The target was a polyketide cyclase from Undibacterium.

Target sequence: MATHIYNAIEIQRPVRQVFDYACSPTHWPDWHPPSLKLYMDHAGIATSGTRFEEDVRAGGRTGHLVWTVTECQDLQRWTGQATVDNGARLTVSYQFSAAPAGTLFERHLHYDLPNPLLNILNFLILRRRIAEESALSLRQLQAVLEAG

Starting minibinder sequence: QSPLEESEAELERVKAVMSRHFDAAFDAVENGGQVSPEETARRWILFLKAFPVYEVKKAEYEALKQ

Folding the sequences together gives this model.
Amino acid sequence: MATHIYNAIEIQRPVRQVFDYACSPTHWPDWHPPSLKLYMDHAGIATSGTRFEEDVRAGGRTGHLVWTVTECQDLQRWTGQATVDNGARLTVSYQFSAAPAGTLFERHLHYDLPNPLLNILNFLILRRRIAEESALSLRQLQAVLEAG
Amino acid sequence: QSPLEESEAELERVKAVMSRHFDAAFDAVENGGQVSPEETARRWILFLKAFPVYEVKKAEYEALKQ
């Protein structure tokens, strides 16, 4: 993986609620700002082997992602891999564990860009934008779950 | 406006300019078959000129905040 972004947050809710919500991709637009729309056969947890599609806002453009879930260990871990229509590749992993007042949610994003010129733009600006966006996503996930 | 408020406003202005050039440079790479090599170079030059201006203004703003 060329780039790794890590974020963690404590959410004052049972691990069952956090896992079920975060691992149901149809909810991603509610808390993950780049996520615009999900294309899944049905709502619910995306278990191992599930394939689905997503529209995202990427800079000033809409990107299209094709996802495959490669790991779903109930209440513990979730991993998805995506290819973006621009040739980028992503791996997103969630980890869930107990915390004193709820759940520790950890998110790993790994991505590879398809063109060396994009690596320059990544080093200068894009990595910083993605890191800020990822941190905001976790704060929004916390806010949504703790409100409900 | 206070000096901090003036610095913040200027930072936002140069950030917006830099960000527009970043997006255009990124687009040129993503759509290389639809964007000429000459236009790609032009967009990259504009971004590379705007980026250090932004970095300087960011540093000036952060110094005033301390």
């Amino acid at each position: 993986m060329a780039t790794h972004i890590y974020n963690a947050i404590e959410i004052q809710r049972p691990v069952r609620q956090v896992f079920d919500y975060a691992c149901s991709p149809t909810h991603w637009p509610d808390w993950h700002p780049p996520s615009l729309k999900l294309y899944m056969d049905h709502a619910g947890i995306a278990t191992s082997g599930t394939r689905f599609e997503e529209d995202v806002r990427a800079g000033g453009r809409t990107g299209h992602l094709v996802w495959t879930v490669t790991e779903c260990q109930d209440l513990q871990r979730w991993t998805g891999q995506a290819t973006v229509d621009n040739g980028a590749r992503l791996t997103v992993s969630y980890q869930f564990s107990a915390a004193p007042a709820g759940t520790l949610f950890e998110r790993h994003l790994h991505y590879d860009l398809p063109n060396p010129l994009l690596n320059i733009l990544n080093f200068l600006i894009l990595r910083r934008r993605i890191a800020e966006e990822s941190a905001l996503s976790l704060r929004q996930l916390q806010a949504v779950l703790e409100a409900g | 406006q206070s000096p901090l408020e003036e610095s913040e406003a200027e930072l936002e202005r140069v950030k917006a300019v830099m960000s527009r050039h970043f997006d255009a440079a990124f687009d040129a790479v993503e759509n290389g078959g639809q964007v000429s090599p000459e236009e790609t170079a032009r967009r990259w030059i504009l971004f590379l000129k705007a980026f250090p201006v932004y970095e300087v203004k960011k540093a000036e703003y952060e110094a005033l905040k301390q």

All structures and outcomes below were computed by a predictive model, and none was measured in an experiment.

## Mutant 1: F47W

Phe47, in the binder's second helix, lay against target residues Leu121, Leu124 and Ile125. Once F47W was in the sequence, predicted affinity was far lower, and the starting sequence remained the working design. The mutant could not be placed reliably on the target. The larger indole probably fitted poorly among three aliphatic side chains that had accommodated a phenyl ring.

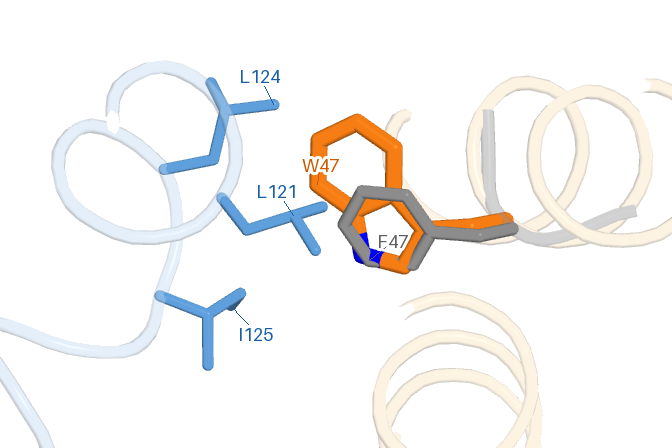
F47W overlaid on the working design's pose, with the old side chain in gray, the new one in orange and target residues Leu121, Leu124 and Ile125 in blue. In every panel, a dashed line is a polar contact in that particular model; the description keeps to bonds found in a majority of the models.

## Mutant 2: D23Y

Asp23, in the binder's first helix, formed a salt bridge with target Arg129. Relative to the working design, D23Y was predicted to be strongly detrimental to binding, and it was set aside. No dependable model of the complex emerged. Tyrosine is bulky and uncharged, so the loss of a compact counter-charge for the arginine was a likely cause.

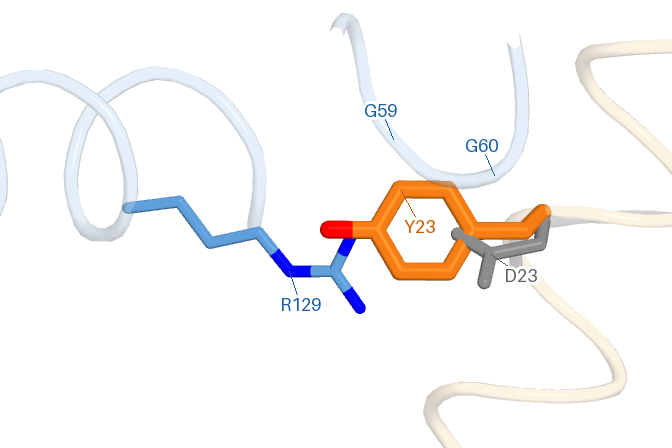
D23Y overlaid on the working design's pose, with target residues Gly59, Gly60 and Arg129.

## Mutant 3: E55R

Glu55, in the binder's second helix, was paired with target Arg128 in a salt bridge. The E55R mutation did not appreciably alter computed affinity, and the working design kept glutamate. The new arginine placed a positive charge close to Arg128. That this reversal was tolerated suggested the pair contributed little, perhaps because water screened the charges.

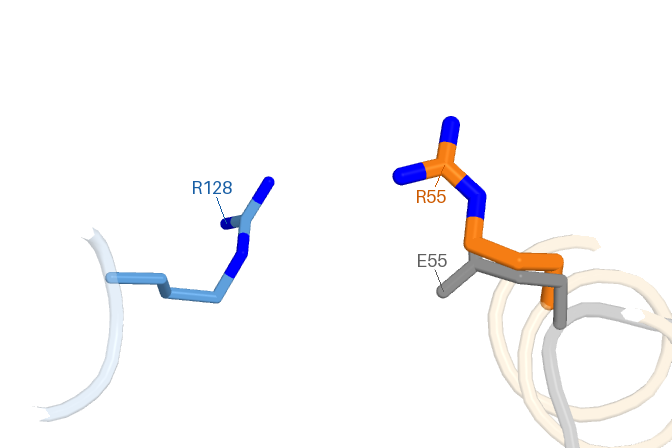
E55R with target residue Arg128.

## Mutant 4: E30R

Glu30, in the binder's first helix, rested against Asn86 in a target loop and formed a hydrogen bond with it. With E30R, binding was expected to decrease sharply relative to the working design, and the mutation was dropped. The binding mode became uncertain. Arginine cannot stand in for a carboxylate as a hydrogen-bond acceptor, and it may also have been repelled by nearby target Arg61.

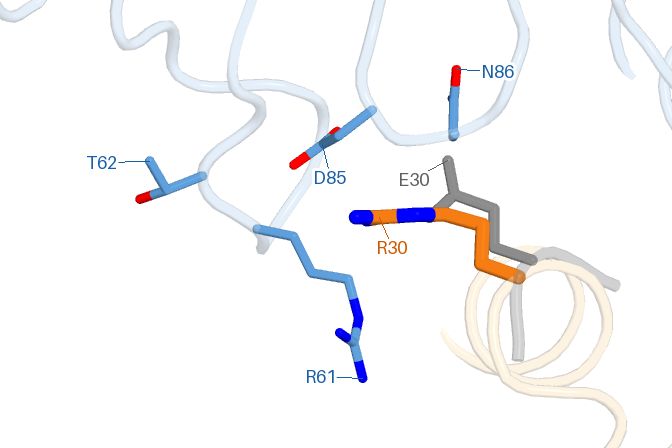
E30R overlaid on the working design's pose, with target residues Arg61, Thr62, Asp85 and Asn86.

## Mutant 5: G33S

Gly33 lay in a binder loop and made no persistent contact with the target. Modelled binding strength for G33S seemed about level with that of the working design, which was left unchanged. Serine did not engage the target either, and the loop apparently had room for a small polar side chain.

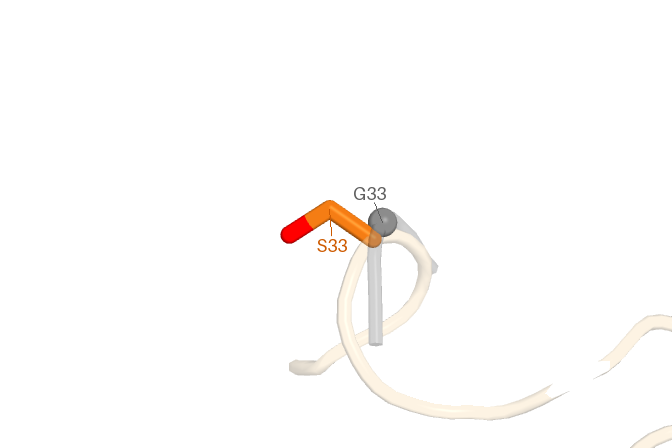
G33S, with no target residue near enough to be drawn.

## Mutant 6: F22V

Phe22, in the binder's first helix, sat among target residues Leu121, Ile125, Leu126 and Arg129. Per the model, binding moved downward after F22V, so phenylalanine was retained. The mutant's placement was too uncertain for contacts to be assigned. Valine presumably could not fill the space that the phenyl ring had matched, and its branching near the backbone is also less favorable in a helix.

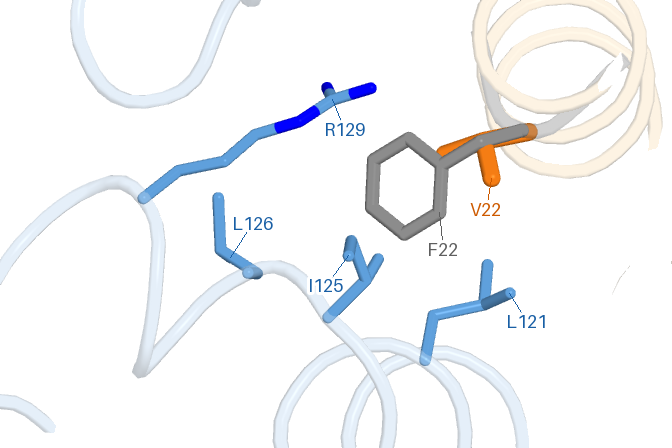
F22V with target residues Leu121, Ile125, Leu126 and Arg129.

## Mutant 7: D27K

Asp27, in the binder's first helix, had no consistent target partner in the working design. With D27K in the sequence, affinity was predicted to be much lower, and the mutation was not kept. The model gave no reliable complex, and no lost contact accounted for the result. Target Arg61 was nearby, however, so this position may have benefited from a negative charge, which lysine reversed.

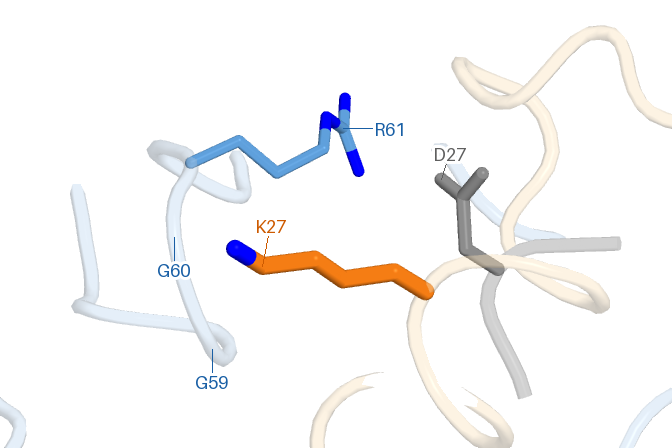
D27K with target residues Gly59, Gly60 and Arg61.

## Mutant 8: M18S

Met18, in the binder's first helix, made a nonpolar contact with target Ile125. M18S was computed to be highly detrimental to binding, and the working design stayed as it was. The bound arrangement was left unresolved. A short, polar serine probably left part of Ile125 uncovered and may have removed support from the binder's own Phe22, one helical turn away.

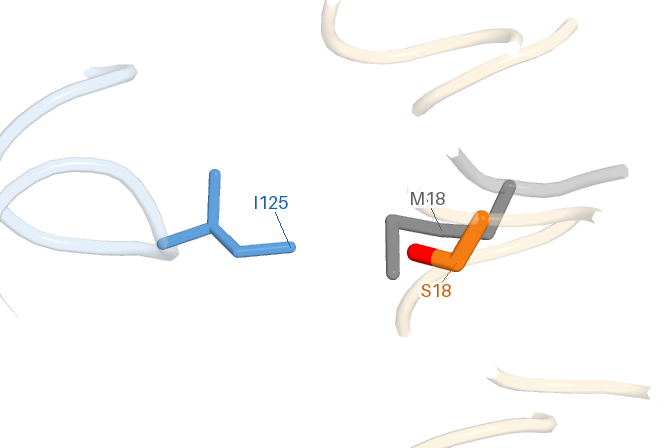
M18S with target residue Ile125.

## Mutant 9: W44L

Trp44, in the binder's second helix, lay across target residues Leu117, Ile120 and Leu121. The W44L mutation increased the binder's predicted affinity and was carried into the working design.

Leu44 only grazed Leu121. Elsewhere, binder Phe26 gained contact with target Arg61, while binder Val29 lost contact with target Asn115. Since the smaller residue touched less of the target, the benefit was probably indirect: removing the bulky indole may have let the helices settle more favorably.

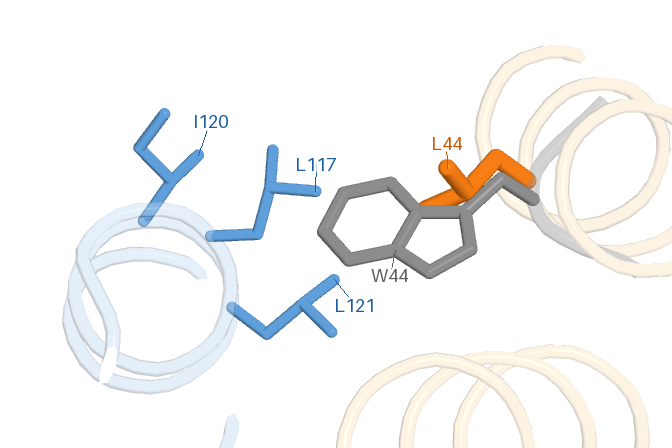
W44L with target residues Leu117, Ile120 and Leu121.

## Mutant 10: F47M

In the working design, now carrying Leu44, binder Phe47 still contacted target Leu121, Leu124 and Ile125. For F47M, binding was expected to fall steeply, and phenylalanine stayed. No trustworthy bound structure was obtained. Methionine is hydrophobic but flexible and lacks a flat ring. Taken with F47W, this suggested that the site depended on the particular size and shape of phenylalanine.

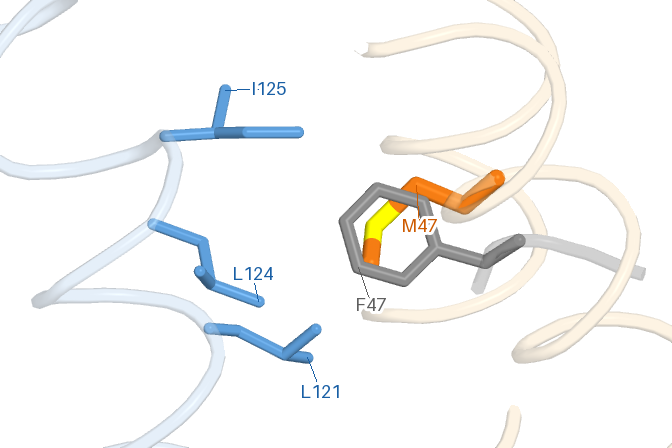
F47M with target residues Leu121, Leu124 and Ile125.

## Mutant 11: F22W

Binder Phe22 remained nestled against target Leu121, Ile125, Leu126 and Arg129. Predicted binding strength for F22W appeared far lower than for the working design, and the mutation was discarded. The model did not settle on a binding mode. Both a smaller and a larger residue had now fared worse here, implying a close fit around the phenyl ring with little room for an indole.

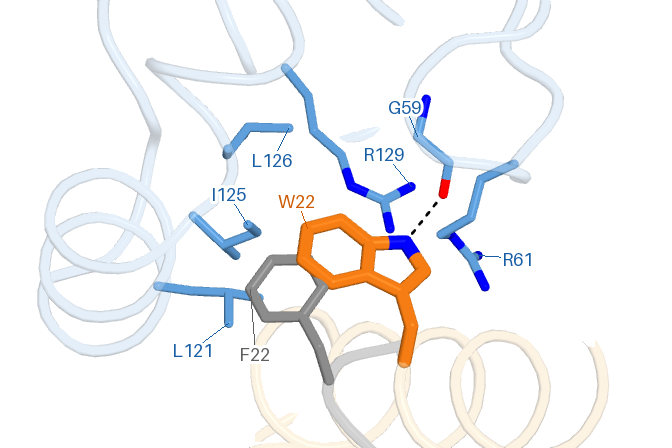
F22W with target residues Gly59, Arg61, Leu121, Ile125, Leu126 and Arg129.

## Mutant 12: K58L

Lys58, in the binder's second helix, held its positive charge close to that of target Arg128. Modelled binding moved upward after K58L, which joined W44L in the working design.

Leu58 made only marginal contact with Arg128, so relief of repulsion was a likelier explanation than new packing. Charge may not have been the whole reason, because E55R had been tolerated beside the same arginine. Leucine may also have steadied the helix.

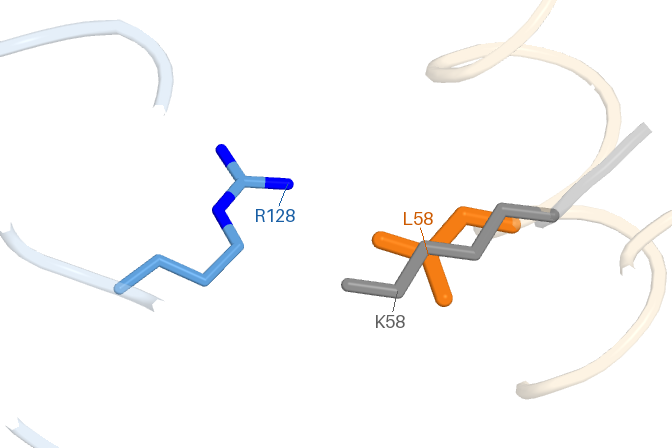
K58L with target residue Arg128.

## Mutant 13: S19E

Ser19, in the binder's first helix, formed a hydrogen bond with target Arg129. Once S19E was introduced, computed affinity was lower, and the working design kept serine.

Despite its complementary charge, Glu19 scarcely touched Arg129. A salt bridge between binder Asp23 and target Arg61, present in the working design, also disappeared. A longer, acidic side chain one turn from Asp23 may have disturbed the existing charge pairs without forming one of its own.

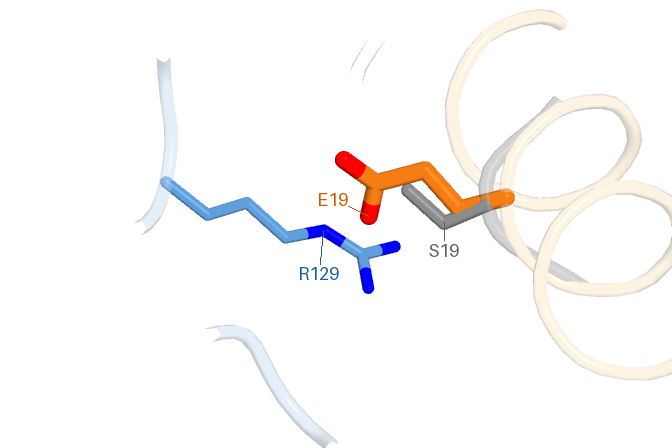
S19E with target residue Arg129.

## Mutant 14: D27P

By this stage, binder Asp27 formed a salt bridge with target Arg61. D27P was predicted to be severely detrimental relative to the working design and was not adopted. The mutant's position on the target could not be established. Like lysine before it, proline removed the negative charge near Arg61. Lacking a backbone amide hydrogen, it probably also distorted the first helix within its binding surface.

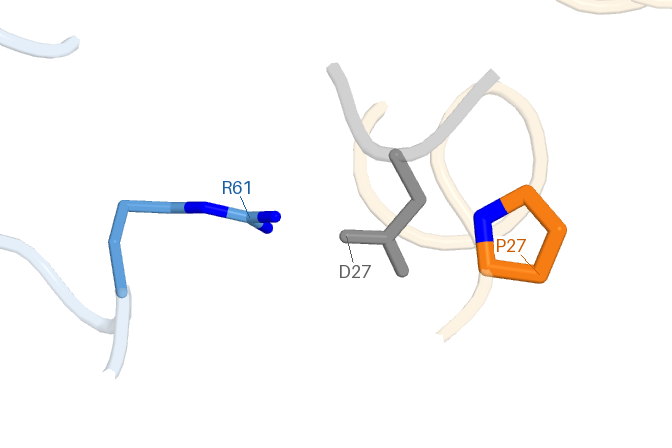
D27P overlaid on the working design's pose, with target residue Arg61.

## Mutant 15: R13P

Arg13 lay earlier in the binder's first helix and had no lasting contact with the target. The R13P mutation raised predicted affinity and was added to the working design.

Pro13 likewise stayed clear of the target, and the hydrogen bond from binder Ser19 to target Arg129 was lost. The contacts therefore did not explain the gain. Proline usually disrupts helices, and any helpful adjustment of this one remained conjecture.

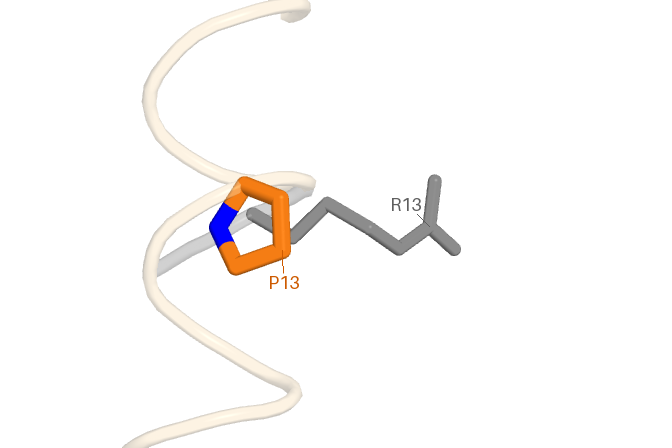
R13P, with no target residue near enough to be drawn.

## Mutant 16: F26I

Phe26, in the binder's first helix, touched target residues Arg61, Leu118, Leu121 and Leu126. With F26I, binding was expected to decrease greatly relative to the working design, and the mutation was rejected.

Ile26 retained the other partners but no longer reached Leu126. Binder Glu30 rested against target Leu118 instead of Asn86, and binder Tyr54 gained a hydrogen bond to target Arg128. The shorter, branched side chain probably left a gap in the hydrophobic interface for which these new contacts did not compensate.

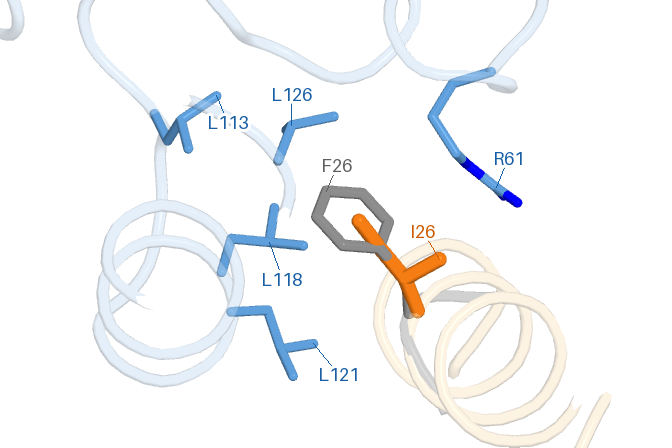
F26I with target residues Arg61, Leu113, Leu118, Leu121 and Leu126.

## Final design and preferences of the target

The best design of the series carried W44L, K58L and R13P. It was predicted to bind far better than the starting sequence, and its interface was modelled with confidence.

Final sequence: QSPLEESEAELEPVKAVMSRHFDAAFDAVENGGQVSPEETARRLILFLKAFPVYEVKLAEYEALKQ

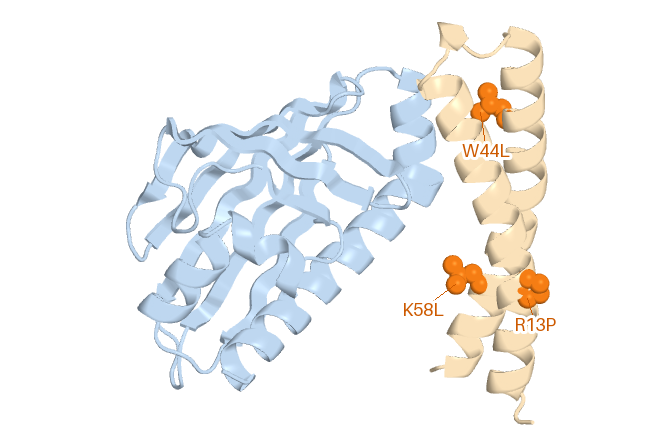
The final complex, with the target in pale blue, the binder in pale orange and the side chains that differ from the starting design as orange spheres.

The predictions favored a binder that covered the target's helical hydrophobic patch, formed by Leu117, Leu118, Leu121, Leu124, Ile125 and Leu126. Binder Phe22, Phe26 and Phe47 carried this interface, and phenylalanine was preferred to every replacement tried at those positions. Position 18 favored the long, nonpolar methionine over serine. Binder Val29, Phe51 and Tyr54 also touched the patch but were not varied. At position 44, leucine was preferred to tryptophan even though it made less contact.

Beside the patch, the predictions favored acidic side chains along the binder's first helix. In the final model, Asp23 formed a salt bridge with target Arg129 and a backbone hydrogen bond with target Arg61. Binder Asp27 and Glu30 both paired with Arg61, and Glu30 also hydrogen-bonded to target Asn86. This preference was specific to position, since serine did better than glutamate at binder position 19. Near target Arg128, leucine was favored over lysine at binder position 58, whereas position 55 accepted either charge.

The changes to avoid, according to the predictions, were resizing or reshaping the three central phenylalanines, making position 18 small and polar, and replacing the acids at positions 23, 27 and 30. Proline was favored at position 13, away from the target, but strongly disfavored at position 27, within the stretch of helix that formed the interface.